Nanobody variants against a Bacillus manliponensis HTH LytTR-type domain-containing protein

Target sequence: MTLFIAEEKLIIYRKSQINVIPVNEIIFIEKSNKDTLIHTRNKNFSVNYTLKDLELKLPSNFIRCHRSFIINMNLIFEMRNLNENCYSIQFNNCKKDALFNKDNIRKISYLQCLKN

Starting nanobody, numbered sequentially along its chain, as is the target: QVQLVETGGGLVQAGGSLRLSCAASGRTISTRFMAWFRQAPGTEREFVALIEFLGGTVYADSVKGRFVISRDNDKNMAYLQMNSLKSEDTAIYYCGAGFRLPSTVSGVESAIRYWGQGTQVTVSS

Predicted starting complex, target first:
């Protein structure tokens, strides 16, 4: 399996097929047992890449916010204080939540400059 | 529902300082960004400053170097330190918050989901 990003699409080369996923349709990515699961609005894609590997390939609006999650900051619907360690992240048109570890806020180097 | 409440407004001499606070009430959530706008009589509401969840800031050119925005994510609070105040800074200052960071400053006002009631700042010469 080979995975890369070109022209704002995540491209997954499999043995018998190619998946082409618009990057802006990726809601969040989670570690699920041995697999990594890419969530989109319509369906999910299982890959054998780690969250660490994907973090390095994805655009800067994708944040490794928890050991088990990468989230698309552009698709957040709501962020709720869950407990002393985590925020719960809700997304538009998605029933599953992600977790944002509060300790990661200081470690994340994410700069987005709005243009005048 | 989230309610934003501004405090810290008042009357100040030109060259003085004020610190505005914006507090959320009703529930504990952290927003993607918080921003300050202001409106003087007879003018349109204008952008002042924005701070996003990870600490990035944007300022209007008219306040750069004089105003400092900050936030406390756990308390869902934003602050605006206003130094070297001018008579032109006289306005009602509004706090706003939202969950989706726009790509441009002109998009910030429409991206605000919750607004405060405003606090008056008056700078006398």
């Amino acid at each position: 399996m080979t995975l890369f990003i070109a022209e704002e699409k995540l491209i997954i080369y499999r043995k018998s097929q190619i998946n082409v996923i618009p990057v802006n349709e990726i809601i969040f990515i989670e570690k699920s047992n041995k697999d990594t699961l890419i969530h989109t609005r319509n369906k999910n894609f299982s890959v054998n890449y780690t969250l660490k590997d994907l973090e390095l390939k994805l655009p800067s609006n994708f944040i490794r916010c928890h050991r088990s999650f990468i989230i698309n900051m552009n698709l957040i619907f709501e962020m709720r204080n869950l407990n002393e360690n985590c925020y719960s992240i809700q997304f538009n048109n998605c029933k599953k939540d992600a977790l944002f570890n509060k300790d990661n806020i200081r470690k994340i180097s994410y700069l987005q400059c709005l243009k005048n | 529902q989230v309610q934003l409440v501004e405090t810290g407004g008042g009357l100040v001499q030109a060259g003085g300082s004020l610190r505005l606070s914006c507090a959320a009430s009703g529930r504990t959530i952290s927003t993607r960004f918080m921003a300050w706008f202001r409106q003087a009589p007879g003018t349109e509401r204008e952008f002042v400053a924005l701070i996003e969840f990870l600490g990035g800031t944007v300022y209007a050119d008219s306040v750069k170097g004089r105003f400092v925005i900050s936030r406390d994510n756990d308390k869902n609070m934003a602050y605006l330190q206003m130094n070297s105040l001018k008579s032109e800074d006289t306005a009602i200052y509004y706090c706003g918050a939202g969950f989706r960071l726009p790509s441009t400053v002109s998009g910030v006002e429409s991206a605000i989901r919750y607004w405060g009631q405003g606090t008056q700042v008056t700078v006398s010469s």

All structures and outcomes here are computed rather than measured, with each swap's effect inferred from how a model judges the interface.

1. L50W, in the nanobody's CDR2, scores below the starting parent sequence. Leu50 only grazes the target's Leu114, and with tryptophan the model cannot place the nanobody reliably. The bulky ring may crowd its surroundings, though so light an original contact explains little. Leu50 stays.

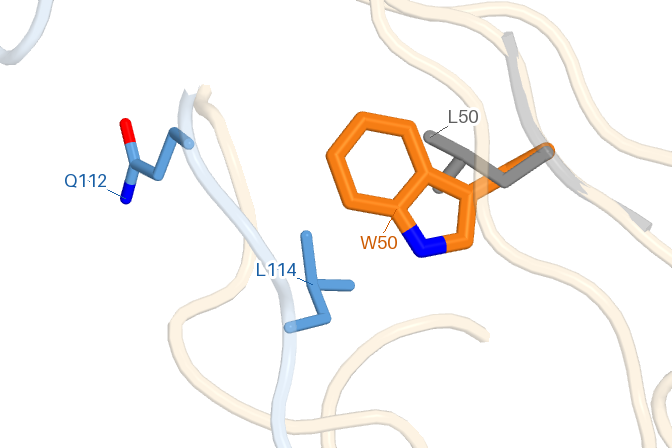
L50W near target Gln112 and Leu114, overlaid on the parent pose, with the old side chain gray, the new one orange and target residues blue. Dashes in these pictures mark polar contacts in a single prediction; only those that persist from model to model count as bonds in the text.

2. With R113M in CDR3, the nanobody is less likely to bind, by the model. Arg113 lies against the target's Phe77, whereas the methionine variant has no dependable pose. Methionine keeps a long, flexible chain but gives up the flat, charged end that can interact favorably with an aromatic ring, which may account for the loss. The swap is dropped.

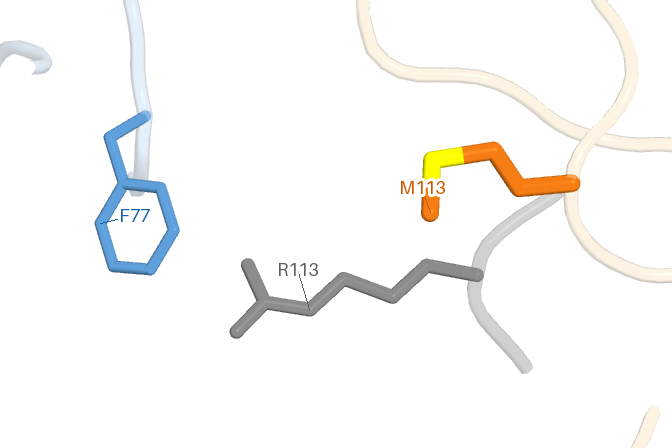
R113M beside target Phe77.

3. F53I, in CDR2, is predicted to destabilize the complex. The nanobody's Phe53 nestles among the target's Met79, Tyr87, Phe100 and Ile105, and its replacement leaves the binding geometry uncertain. Isoleucine is also hydrophobic, but it is shorter and branched, so this patch probably needs the reach and flat face of the ring. Phe53 is retained.

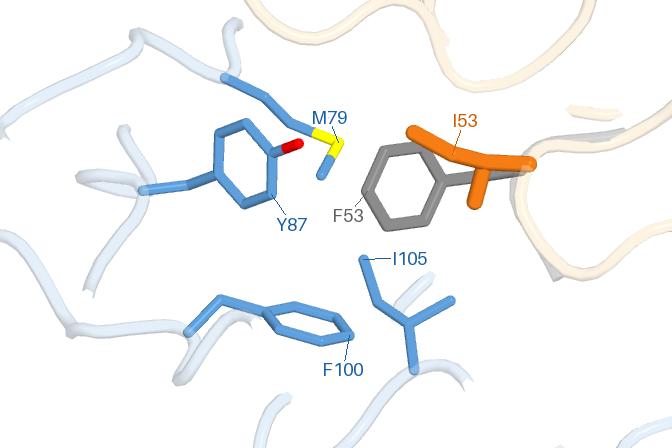
F53I overlaid on the parent pose, among target Met79, Tyr87, Phe100 and Ile105.

4. L54Q in CDR2 and F99Q in CDR3 together score below the parent sequence. Leu54 rests on the target's Phe100 and Tyr110, while Phe99 covers its Phe77 and Glu78. Both swaps put a polar amide where a nonpolar side chain was packed, and no clear pose emerges. Either could be responsible, and neither is kept.

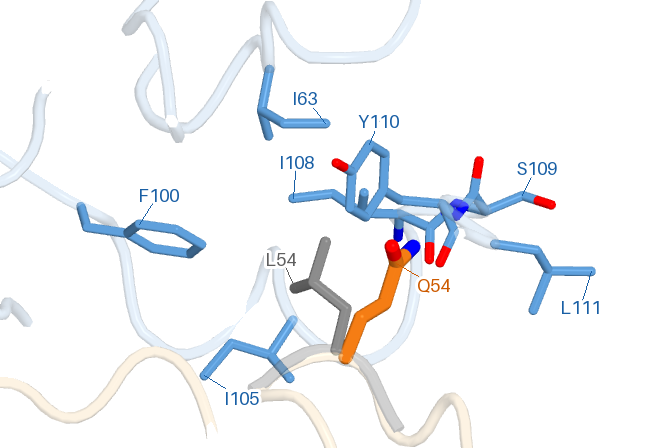
L54Q overlaid on the parent pose, with target residues including Phe100, Ile105 and Tyr110.

5. The CDR2 pair F53Y and L54S makes binding less likely, by the model. Tyrosine adds a hydroxyl to the ring that sits among the target's Met79, Tyr87, Phe100 and Ile105, and serine removes most of the side chain that meets Phe100 and Tyr110. A buried hydroxyl or a new gap could each be costly, but the uncertain pose cannot distinguish them. The parent sequence stands.

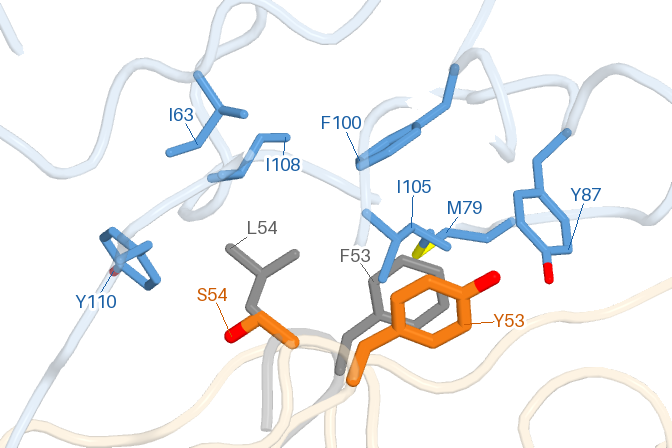
F53Y and L54S overlaid on the parent pose, near target Met79, Tyr87, Phe100, Ile105 and Tyr110.

6. S30A, in CDR1, is predicted to stabilize the complex. Alanine preserves serine's backbone hydrogen bond with the target's Met79 and adds packing against Tyr87, suggesting that a methyl suits this spot better than a hydroxymethyl. The nanobody's Arg27 also gains a backbone hydrogen bond to target Asn81 and is no longer close to the similarly charged Arg80. Framework Asp74 loses its hydrogen bond to target Tyr87 and its salt bridge with Lys102, so these appear dispensable. This variant becomes the parent sequence.

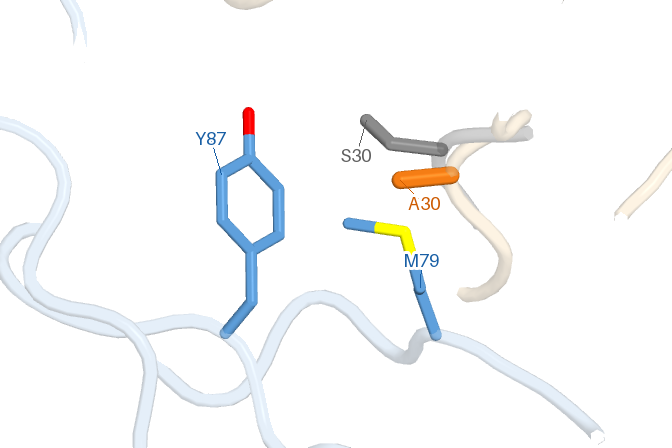
S30A beside target Met79 and Tyr87.

7. T104E, in CDR3, scores below the new parent sequence. Thr104 brushes the target's Leu114 and Lys115, while glutamate makes no consistent contact with the target. A salt bridge to Lys115 might seem available, but none holds in the model, and the contacts offer little further explanation. Thr104 remains.

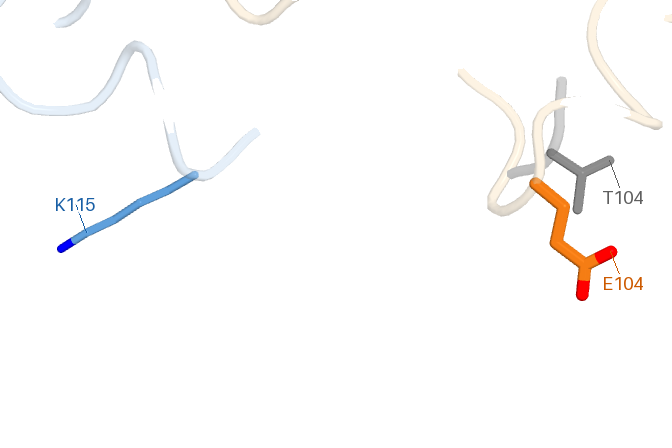
T104E near target Lys115.

8. G56F in CDR2, combined with F99L in CDR3, is more likely to bind, by the model. Gly56 has no stable contact, whereas Phe56 lies across the target's Gln112, Cys113 and Leu114. Position 99 gives up its packing on target Glu78, and the leucine only skims Phe77. Elsewhere, the nanobody's Arg100 gains packing on Phe77, Ala30 gains packing on Met79, and Arg32 forms a hydrogen bond to the backbone of Met73. The added surface at 56 is a plausible contributor, but the two swaps are not tested separately. Both enter the parent sequence.

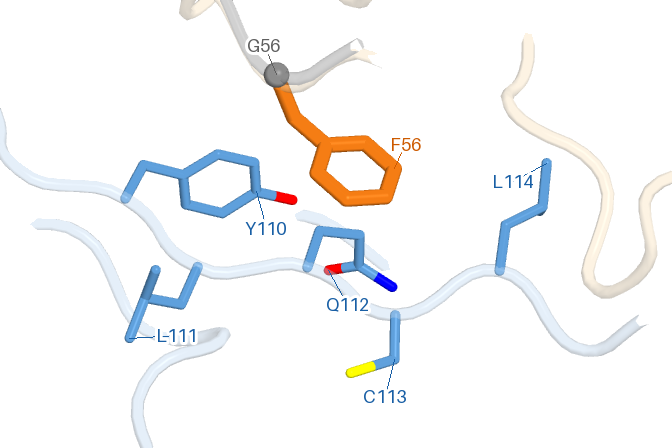
G56F alongside the target stretch from Tyr110 to Leu114.

9. F53Q in CDR2 with V105W in CDR3 scores far below the parent sequence. Glutamine puts a polar group where Phe53 meets the target's hydrophobic patch. Tryptophan greatly enlarges the nanobody's Val105, which touches target Leu114 and shares a backbone hydrogen bond with Lys115. The model settles on no pose, and lost packing, crowding or both could be the cause. Both swaps are discarded.

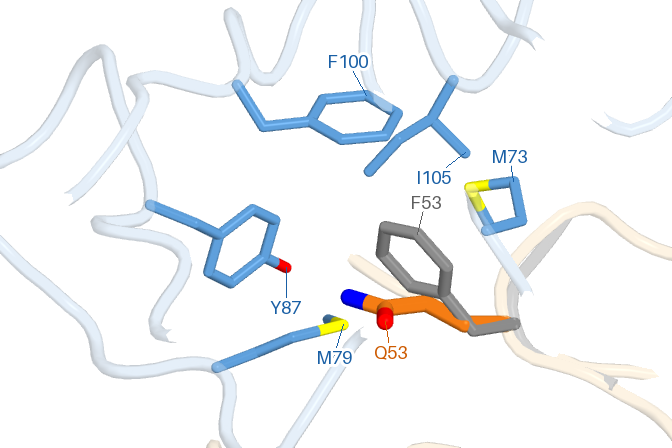
F53Q overlaid on the parent pose, among target Met73, Met79, Tyr87, Phe100 and Ile105.

10. Pairing F53W with F56L in CDR2 is predicted to destabilize the complex severely. Tryptophan may be too large for the space Phe53 occupies beside the target's Met79 and Phe100, and leucine may cover Gln112 to Leu114 less well than Phe56 does. Both positions stay hydrophobic, yet the placement becomes unreliable, which suggests that shape matters at one or both. The two phenylalanines stay.

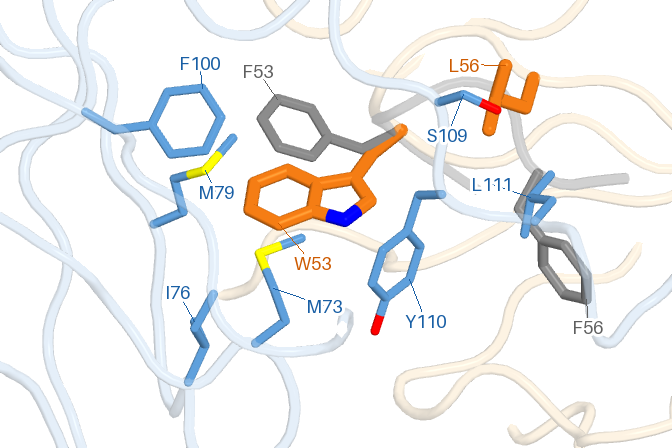
F53W and F56L with target residues including Met73, Met79, Phe100 and Tyr110.

11. The CDR3 swaps R100W and S103R leave the nanobody much less likely to bind, by the model. Arg100 both leans on the target's Phe77 and hydrogen-bonds to its backbone, a combination tryptophan may be unable to reproduce. Ser103 bonds to target Lys115 through its backbone, which arginine could in principle do too. With no trustworthy pose and two simultaneous swaps, the cause remains open. Neither carries forward.

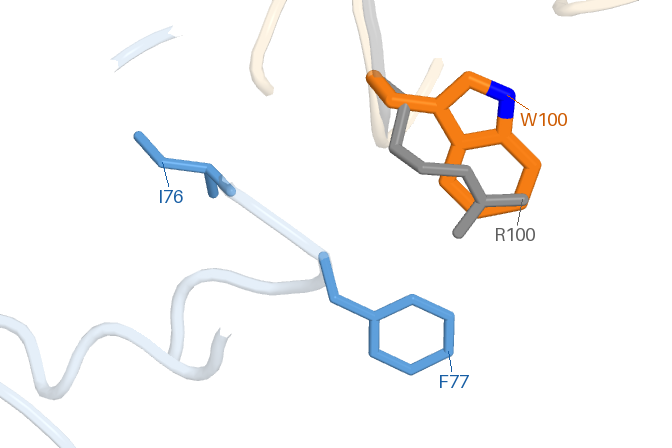
R100W overlaid on the parent pose, beside target Ile76 and Phe77.

12. L54I, in CDR2, scores far below the parent sequence. By now Leu54 contacts the target's Met73, Phe100, Ile105 and Tyr110, and its isomer yields no convincing pose. Isoleucine has the same size and similar hydrophobicity but branches closer to the backbone. This points to a close shape requirement, either in the pocket or in the loop that presents the side chain. Leu54 is kept.

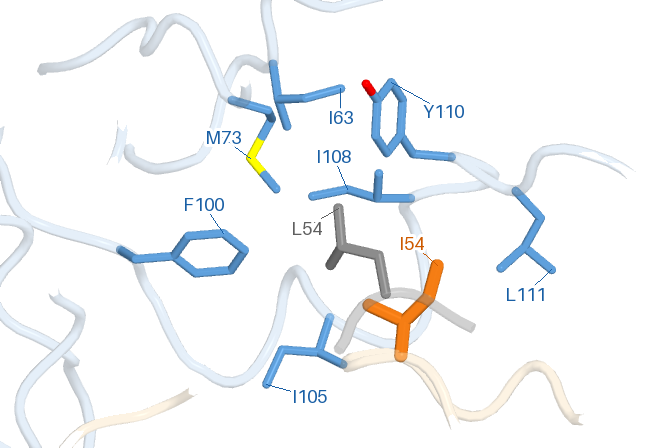
L54I with target residues including Met73, Phe100, Ile105 and Tyr110.

13. R32G in CDR1 and L54G in CDR2 are together predicted to destabilize the complex greatly. Arg32 touches the target's Met73 and hydrogen-bonds to its backbone, and Leu54 fills the adjoining hydrophobic site. Glycine removes both side chains and may loosen both loops, consistent with the ill-defined pose. The share due to each is unknown, and the parent sequence is unchanged.

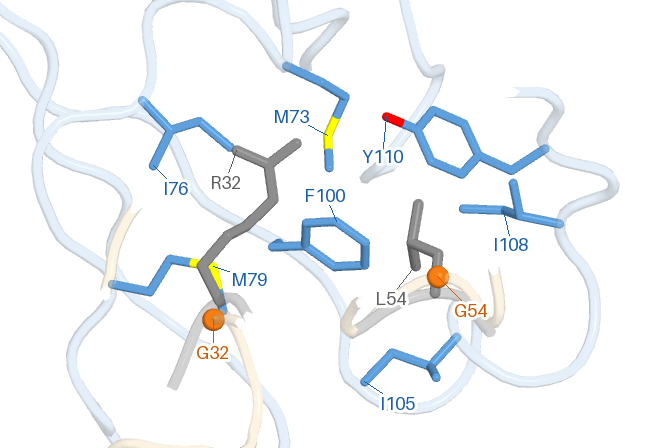
R32G and L54G overlaid on the parent pose, near target Met73, Phe100, Ile105 and Tyr110.

14. F56N, in CDR2, makes binding far less likely, by the model. A small polar amide replaces the ring spanning the target's Gln112, Cys113 and Leu114, and the nanobody no longer docks in a well-defined way. This single swap supports the value of Phe56 in the current sequence, probably as a broad packing surface, although earlier parents docked with glycine here. Phe56 stays.

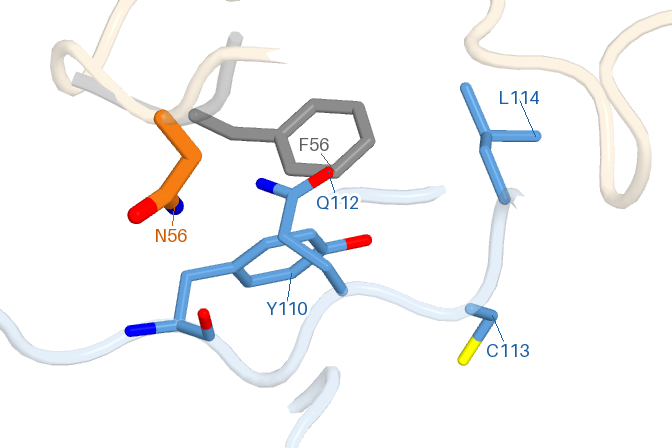
F56N beside target Tyr110, Gln112, Cys113 and Leu114.

15. S103K, in CDR3, scores above the parent sequence. Lysine keeps serine's backbone hydrogen bond with the target's Lys115 and adds no new contact, while the nanobody's Phe56 loses its contact with target Cys113. The contacts do not explain the gain. The result does show that a long, positive side chain can be accommodated here, which hints that R100W was the more damaging swap in variant 11, though arginine is never tested alone. Lys103 is carried forward.

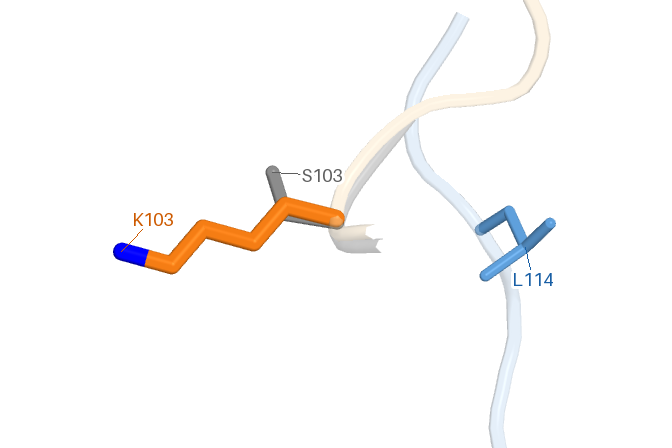
S103K near target Leu114.

The best design combines S30A, G56F, F99L and S103K. It scores far above the starting nanobody, and the model is confident in its interface.

Final sequence: QVQLVETGGGLVQAGGSLRLSCAASGRTIATRFMAWFRQAPGTEREFVALIEFLGFTVYADSVKGRFVISRDNDKNMAYLQMNSLKSEDTAIYYCGAGLRLPKTVSGVESAIRYWGQGTQVTVSS

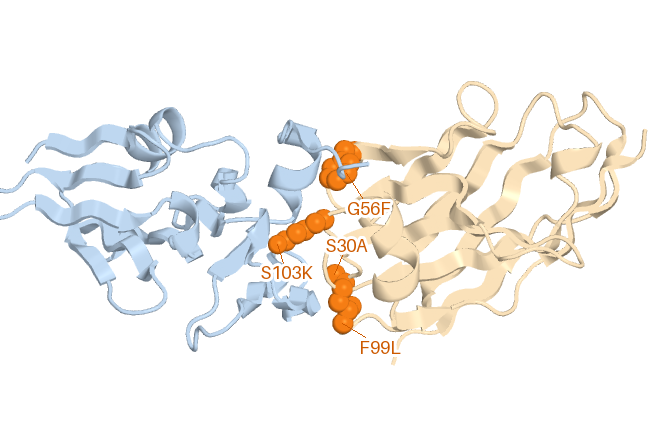
The whole final complex, with the target pale blue, the nanobody pale orange and the side chains that differ from the start shown as orange spheres.

The predictions favor a binder that closely fits the hydrophobic surface formed by the target's Met73, Met79, Tyr87, Phe100, Ile105 and Tyr110. CDR2 supplies that fit through a phenyl ring at 53 and leucine at 54, and even isoleucine scores lower at either position. A second phenyl ring at 56 extends the coverage, lying against target Tyr110 and Gln112 in the final model, while the nanobody's Val58, Leu101 and Val105 gather around target Leu114.

On either side, the favored designs make backbone hydrogen bonds: nanobody residues 27, 28 and 30 with target Asn81 and Met79, and residues 103 and 105 with target Lys115. Small, nonpolar alanine is preferred to serine at 30, and lysine to serine at 103. The nanobody's Arg32 and Arg100 bond to the backbones of target Met73 and Phe77, respectively, although their swaps are tested only in pairs. Arg113 also outperforms methionine in the starting design, where it meets Phe77.

The predictions argue against reshaping or adding polarity to nanobody positions 53, 54 and 56, placing tryptophan at 50, or introducing glutamate at 104 simply because a target lysine lies nearby.